Side-chain edits to a minibinder against a UPF0291 protein

The target is the UPF0291 protein SAMN05660242_1975 from Bacillota.

Target sequence: MITKEMIDRINFLYHKSKKDGLTEDEKLEQASLRKEYVKEIRNRVKEQLDNIEYVDEHECSDECCHHHNS

Starting binder sequence: SNAFSKYFSLEDKREMKSMLSKYLESDDTSVEPVIDLARTFARRMERSGDKSKLAMSLYRQMKSVLNDEEASFTTIRDSLLTIMLRVLIYIQQQ

Predicted starting complex, target first:
């Protein structure tokens, strides 16, 4: 479950890693928090992605599309 | 439609969807893969030549996140995923 506190800590560790680097304990914490956050967001995005389909009508030429749709 | 077919081939659409799908199945939690994927999406949109208001807006939004060196981890990841989903929906409907 994503909480405000989790997001704040993830972002704090991210910015700290860019400025100062992380201790080994902080790297482990970052990995753990990111795993939980990424899992939740992945599920939300995957659900939407699975509803997107591109259909091959076996006539992909521009000419066929012109005649077929008229 | 003729304009829709001209901007993105069926192969391009399926490949872009496949790339995002594969990214989502990965165990990688770093930002670099989603940034690289978004750069690929941006290049495909630019090369498509689609100048519609919505296409240009999505392109600008994506480039804005990619160029923001101060963006947070969650902003980068959530924004890029959301924008790429909108691109996939846009090309489906166009």
């Amino acid at each position: 479950m994503i909480t405000k506190e989790m997001i704040d800590r993830i972002n704090f560790l991210y910015h700290k890693s860019k400025k100062d680097g992380l201790t080994e304990d902080e790297k482990l914490e970052q990995a753990s928090l990111r795993k939980e956050y990424v899992k939740e967001i992945r599920n939300r995005v995957k659900e939407q992605l699975d509803n997107i389909e591109y259909v091959d009508e076996h006539e992909c030429s521009d000419e066929c599309c012109h005649h077929h749709n008229s | 439609s003729n304009a829709f077919s001209k901007y993105f081939s069926l192969e391009d659409k399926r490949e872009m969807k496949s790339m995002l799908s594969k990214y989502l199945e990965s165990d990688d939690t770093s930002v670099e893969p989603v940034i690289d994927l978004a750069r690929t999406f941006a290049r495909r949109m630019e090369r498509s030549g689609d100048k519609s208001k919505l296409a240009m807006s999505l392109y600008r939004q994506m480039k804005s996140v990619l160029n923001d060196e101060e963006a947070s981890f969650t902003t980068i990841r959530d924004s890029l995923l959301t924008i790429m989903l909108r691109v996939l929906i846009y090309i489906q409907q166009q």

Every structure and every change in binding described here is a computed prediction, not a measurement.

1. The first mutant changes the starting binder's Leu24 to Ile and Val31 to Ala. Leu24 rests against the target's Arg42, Val45 and Lys46, and Val31 against its Tyr14. The predicted effect is strongly negative, and the starting design remains the incumbent. Ile24 gains a backbone hydrogen bond to Arg42 but no longer reaches Lys46, while the new alanine still meets Tyr14. Earlier branching at 24 or reduced bulk at 31 may loosen the fit.

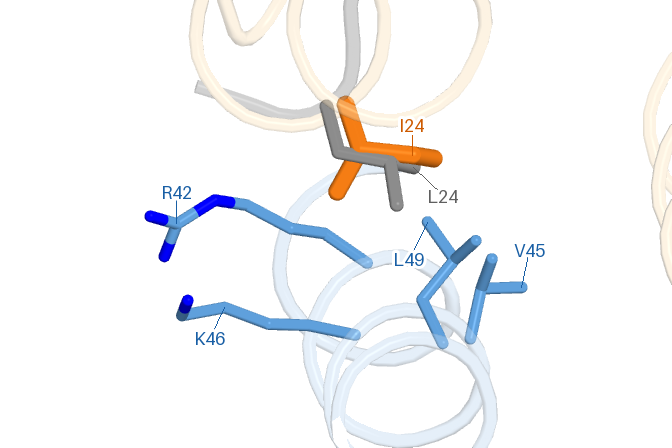
Leu24 to Ile beside the target's Arg42, Val45, Lys46 and Leu49, with the old side chain gray, the new one orange and target residues blue. The close-ups each come from a single predicted structure, whose polar contacts are dashed; a bond that most other predictions lack is treated as absent in the text.

2. The binder's Thr29, a loop residue touching the target's Arg34 and Val38, is changed to Trp. Here the predicted effect is negative by a wide margin. The tryptophan lies against the target's Ala31, Arg34 and Lys35 and leaves Val38, which suggests that the ring is too large for the threonine's place.

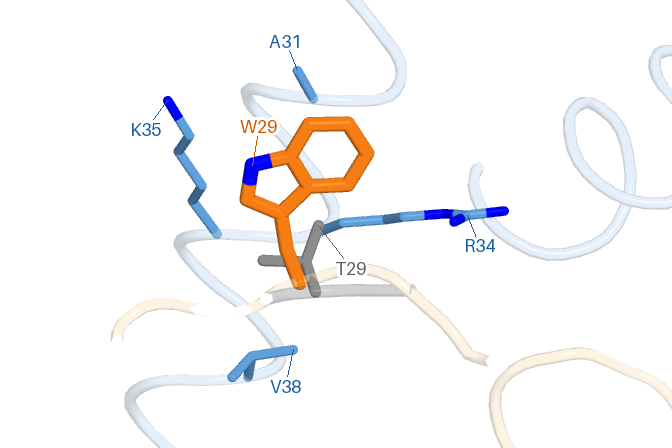
Thr29 to Trp, with the target's Ala31, Arg34, Lys35 and Val38.

3. Two binder edits come together: Ser72 to Asp, in a loop against the target's Asn11, and Ile91 to Leu, in the fourth helix against its Tyr54. The predicted effect is positive, and this mutant becomes the incumbent. Asp72 stays by Asn11 and adds a hydrogen bond to the target's His15, a natural partner for a carboxylate. Leu91 keeps the Tyr54 contact, although the binder's Gln92 loses it. The new bond is a plausible cause, but neither edit is tested alone.

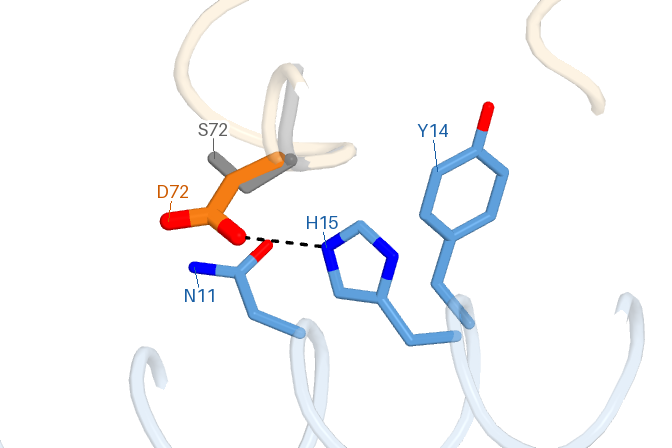
Ser72 to Asp, with the target's Asn11, Tyr14 and His15.

4. This mutant takes the binder's Ser1 to Arg and Phe73 to Trp. Ser1 has no lasting target contact, whereas Phe73 sits among the target's Ile10, Tyr14, Arg34 and Tyr37 and bonds through its backbone to Asn11. The predicted effect is neutral, so the incumbent stands. Trp73 keeps these contacts and adds Val38, while Arg1 finds no steady partner. The site appears to accept a larger aromatic ring without rewarding it.

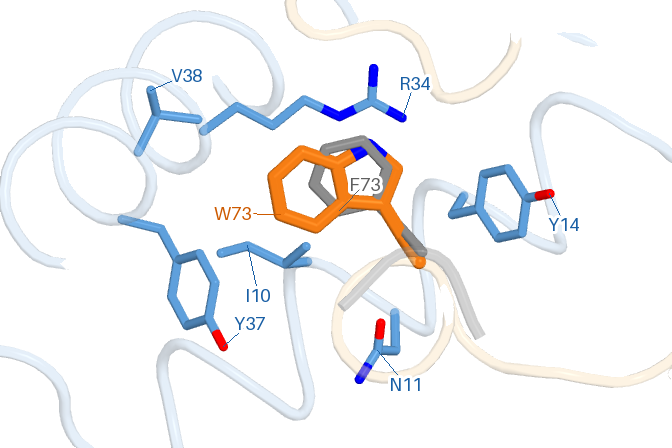
Phe73 to Trp, with the target's Ile10, Asn11, Tyr14, Arg34, Tyr37 and Val38.

5. In the binder's first helix, Arg14 lies along the target's Tyr54 and hydrogen-bonds to its backbone. The edit is Arg14 to Lys, and predicted binding is essentially unchanged. Lysine retains the contact but not the bond, so a long, positively charged side chain may be sufficient here.

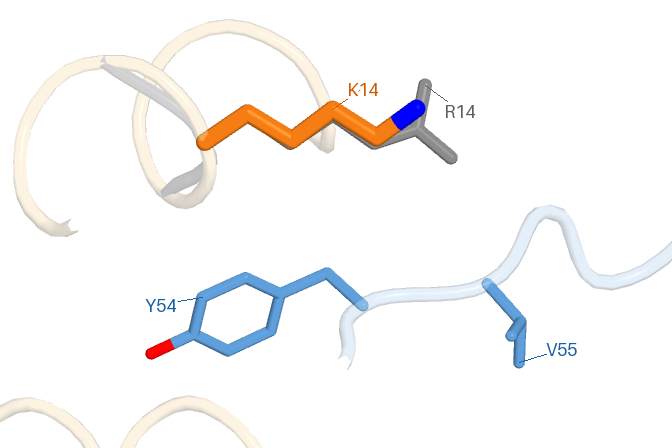
Arg14 to Lys, with the target's Tyr54 and Val55.

6. The binder edits are Leu20 to Tyr and Asp72 to Gly. Leu20 touches the target's Leu49, and Asp72 touches Asn11 and bonds to His15. Together they have a negative predicted effect. Gly72 only grazes the target and loses the His15 bond. Tyr20 keeps Leu49 and reaches the target's Val45, while the binder's Leu81 loses Val45 and its Asp78 loses a hydrogen bond to the target's Tyr37. Either the missing carboxylate or crowding by the tyrosine could be responsible.

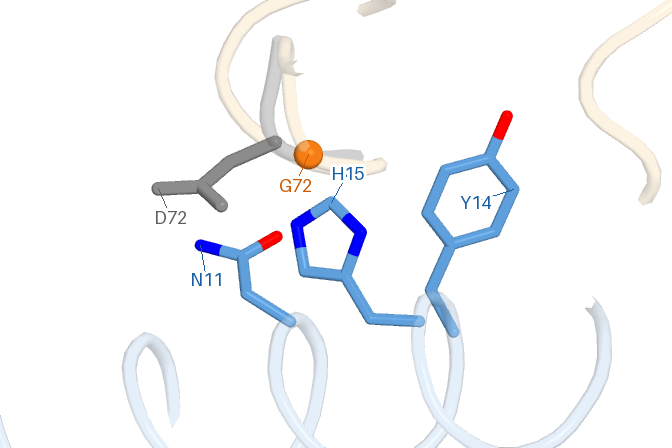
Asp72 to Gly, with the target's Asn11, Tyr14 and His15.

7. Near the binder's N-terminus, Phe4 makes no persistent contact with the target. Changing Phe4 to Arg has a negligible predicted effect. The arginine is equally unengaged, which probably explains why so large a chemical change matters so little.

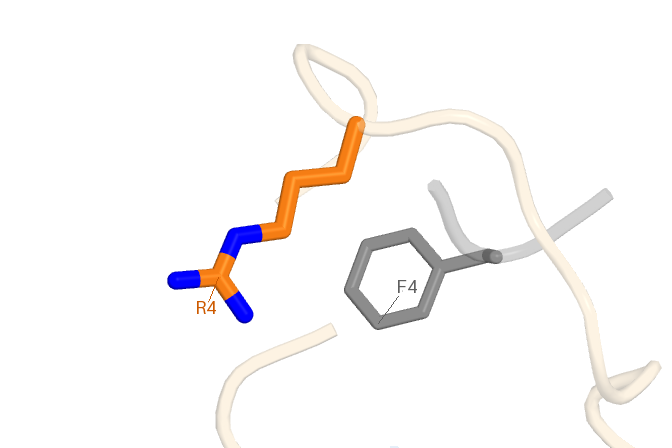
Phe4 to Arg, with the old binder overlaid on the new pose and no target residue near enough to draw.

8. The binder's fourth helix receives Ile76 to Val and Asp78 to Glu. Ile76 leans on the target's Tyr14, while Asp78 bonds to Tyr37 and touches Ile41. The predicted effect is negative. Glu78 preserves the aspartate's interactions and also lies against Tyr37, but the shorter Val76 no longer holds Tyr14. That lost hydrophobic contact is the more evident explanation, though the glutamate cannot be excluded.

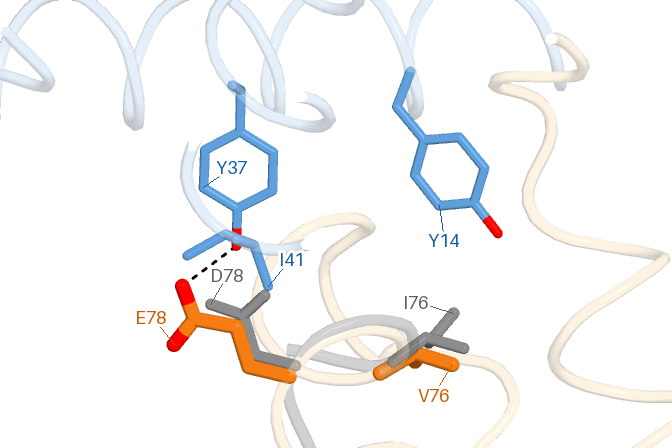
Asp78 to Glu and Ile76 to Val, with the target's Tyr14, Tyr37 and Ile41.

9. The binder's Arg77, which touches the target's Val38 from the fourth helix, is changed to Trp. The predicted effect is neutral. Trp77 spreads across Tyr37, Val38 and Arg42, and the backbones of the binder's Ser26 and Asp28 bond to that arginine, but Asp78 loses its bond to Tyr37. The gains and losses may offset one another.

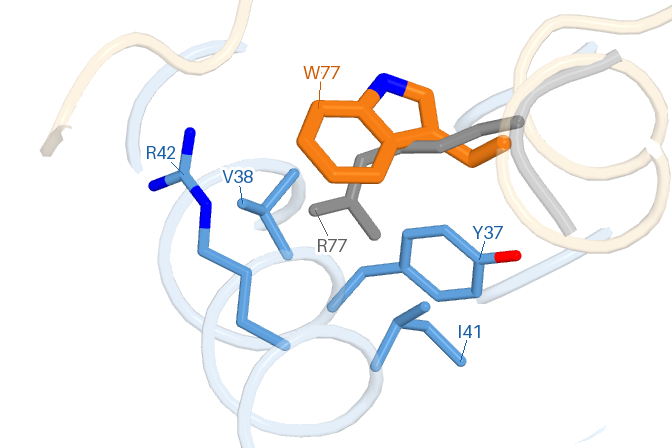
Arg77 to Trp, with the target's Tyr37, Val38, Ile41 and Arg42.

10. Next comes Gln92 to Arg, near the binder's C-terminus, where the glutamine touches the target's Ile52. Predicted binding hardly moves. Arg92 meets the target's Tyr54 instead, and the binder's Ser26 backbone bonds to the target's Arg42. Trading one loop neighbour for another seems to bring no net benefit.

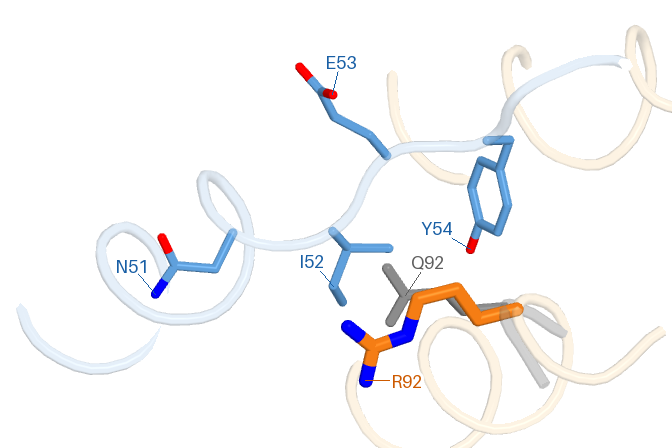
Gln92 to Arg, with the target's Asn51, Ile52, Glu53 and Tyr54.

11. The binder's Phe4, without a steady target partner, is now changed to Ile. The predicted effect is neutral. Isoleucine just brushes the target's Glu57, and with aromatic, charged and aliphatic residues faring alike, this position appears peripheral.

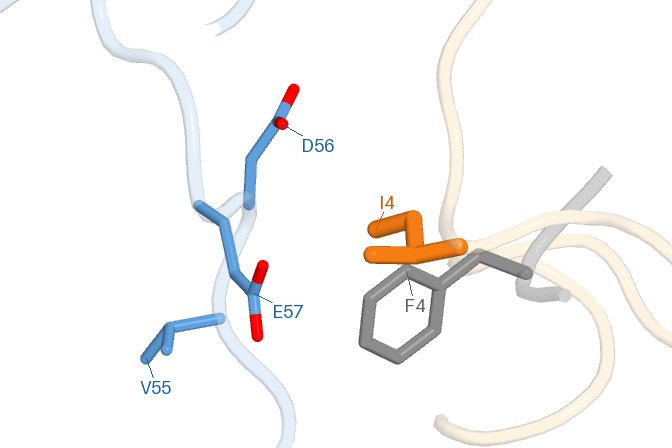
Phe4 to Ile, with the target's Val55, Asp56 and Glu57.

12. This mutant combines the binder edits Glu70 to Phe and Phe73 to Leu. Glu70 grazes the target's His15 from a loop, and Phe73 contacts Ile10, Asn11, Tyr14, Arg34 and Tyr37. A strongly negative predicted effect follows. Leu73 retains only Tyr14 and loses the backbone bond to Asn11, Phe70 has no stable partner, and the binder's Val31 parts from Tyr14. Since tryptophan is tolerated at 73, the site probably needs a broad ring, although the edit at 70 may contribute.

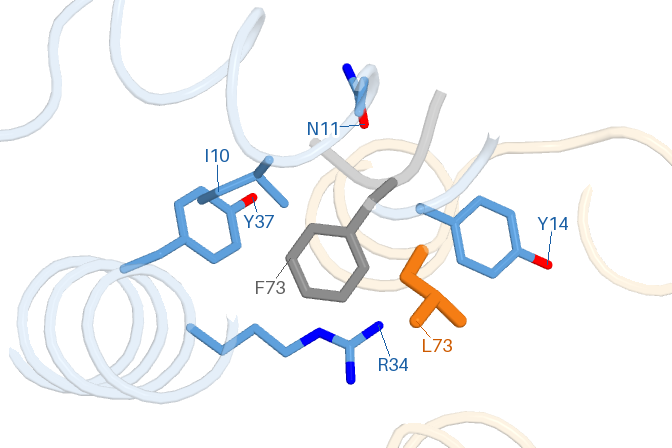
Phe73 to Leu, with the target's Ile10, Asn11, Tyr14, Arg34 and Tyr37.

13. Ser30 to Ala alters a binder loop residue in marginal contact with the target's Arg34. The predicted effect is negligible. Alanine makes the same glancing contact, implying that the hydroxyl does little for the interface.

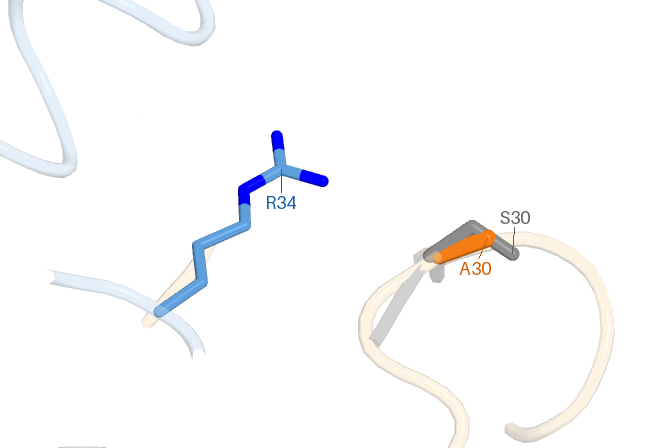
Ser30 to Ala, with the target's Arg34.

14. The binder's Arg77, lying against the target's Val38, is changed to Ile. The predicted effect is positive, making this mutant the incumbent. Ile77 settles against the target's Tyr37 and Ile41, and the binder's Tyr23 and Ser26 form hydrogen bonds to the target's Arg42. These gains come despite the binder's Phe73 and Asp78 losing their interactions with Tyr37, and its Thr29 leaving Arg34. A compact hydrophobic side chain seems to suit this largely nonpolar surface better than charged arginine or bulky tryptophan, neither of which engages Ile41.

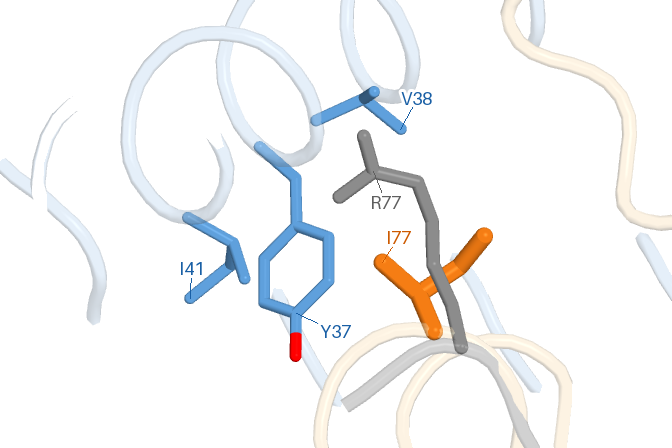
Arg77 to Ile, with the target's Tyr37, Val38 and Ile41.

15. The binder edits are Asp72 to Glu and Leu81 to Lys. Asp72 touches the target's Asn11 and bonds to His15, while Leu81, in the fourth helix, rests on Val45. Against the incumbent, the predicted effect is negative. Both new residues keep those contacts, but the binder's Tyr23 and Asp28 lose their bonds to the target's Arg42, and Leu24 gains one through its backbone. A positive charge beside Val45 and near Arg42 is a plausible cause, though the longer acid may share the cost.

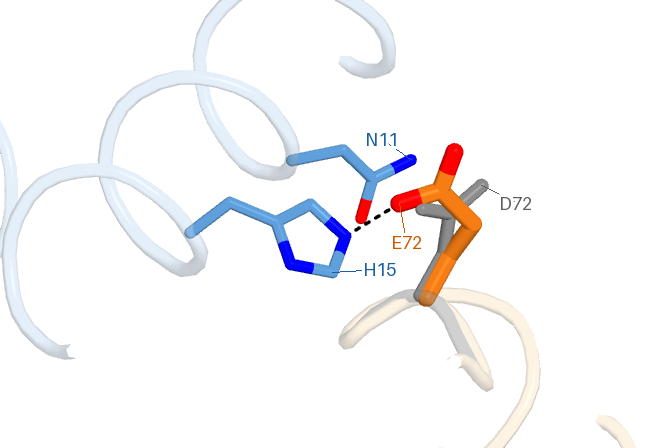
Asp72 to Glu, with the target's Asn11 and His15.

16. The binder's Glu69, a loop residue that skims the target's Lys18, is changed to Phe. The predicted effect is neutral, and the incumbent is retained. Phe69 bonds to Lys18 through its backbone, an interaction that needs no ring, so the side chain probably matters little.

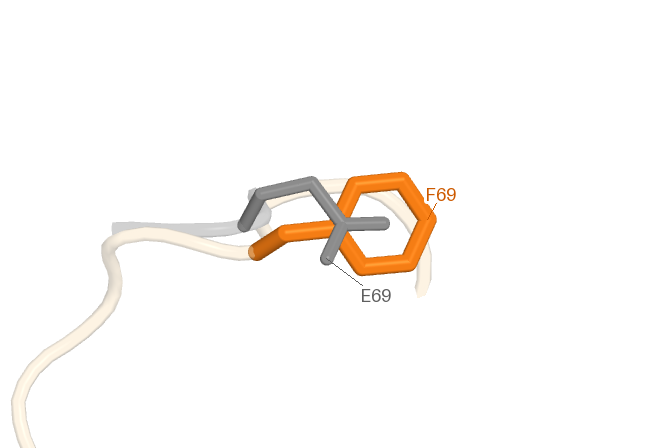
Glu69 to Phe, with no target residue near enough to draw.

The best design overall is mutant 14, which carries Ser72 to Asp, Arg77 to Ile and Ile91 to Leu. It is predicted to bind far better than the starting design, and its interface is modelled with confidence.

Final binder sequence: SNAFSKYFSLEDKREMKSMLSKYLESDDTSVEPVIDLARTFARRMERSGDKSKLAMSLYRQMKSVLNDEEADFTTIIDSLLTIMLRVLIYLQQQ

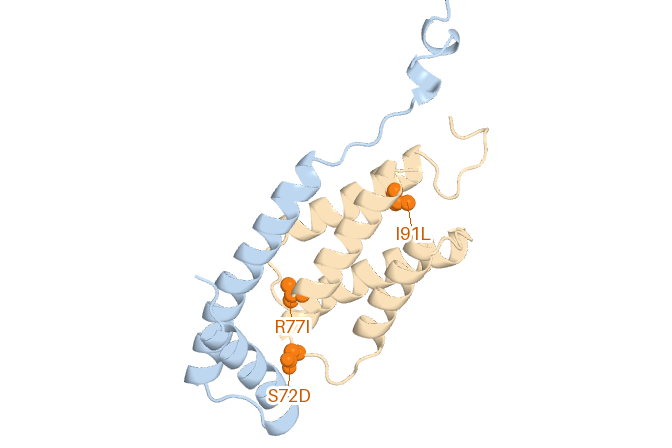
The whole final complex, with the target pale blue, the binder pale orange and the side chains that differ from the start as orange spheres.

The predictions favor a binder with a hydrophobic centre and polar partners around it. Against the target's Ile10, Tyr14 and Arg34, they favor a large aromatic residue at binder position 73. Beside it, Thr74 bonds to the target's Asn11, Asp72 bonds to His15 and Ile76 covers Tyr14. Along the target's Tyr37, Ile41, Val45 and Leu49, the favored side chains are aliphatic: isoleucine at binder position 77, with leucines retained at 20, 24, 81 and 85. The target's Arg42 finds partners in the binder's Tyr23 and loop backbone. Its Tyr54 is surrounded by the binder's Leu10, Lys13, Lys17, Leu91 and Arg14, where lysine serves about equally well.

The predictions argue against tryptophan at binder position 29. Less certainly, because these edits come in pairs, they disfavor smaller side chains at 31, 72, 73 and 76, isoleucine at 24, tyrosine at 20 and a positive charge at 81. The edits tried at binder positions 4, 30, 69 and 92 offer little, and added contacts do not by themselves improve predicted binding.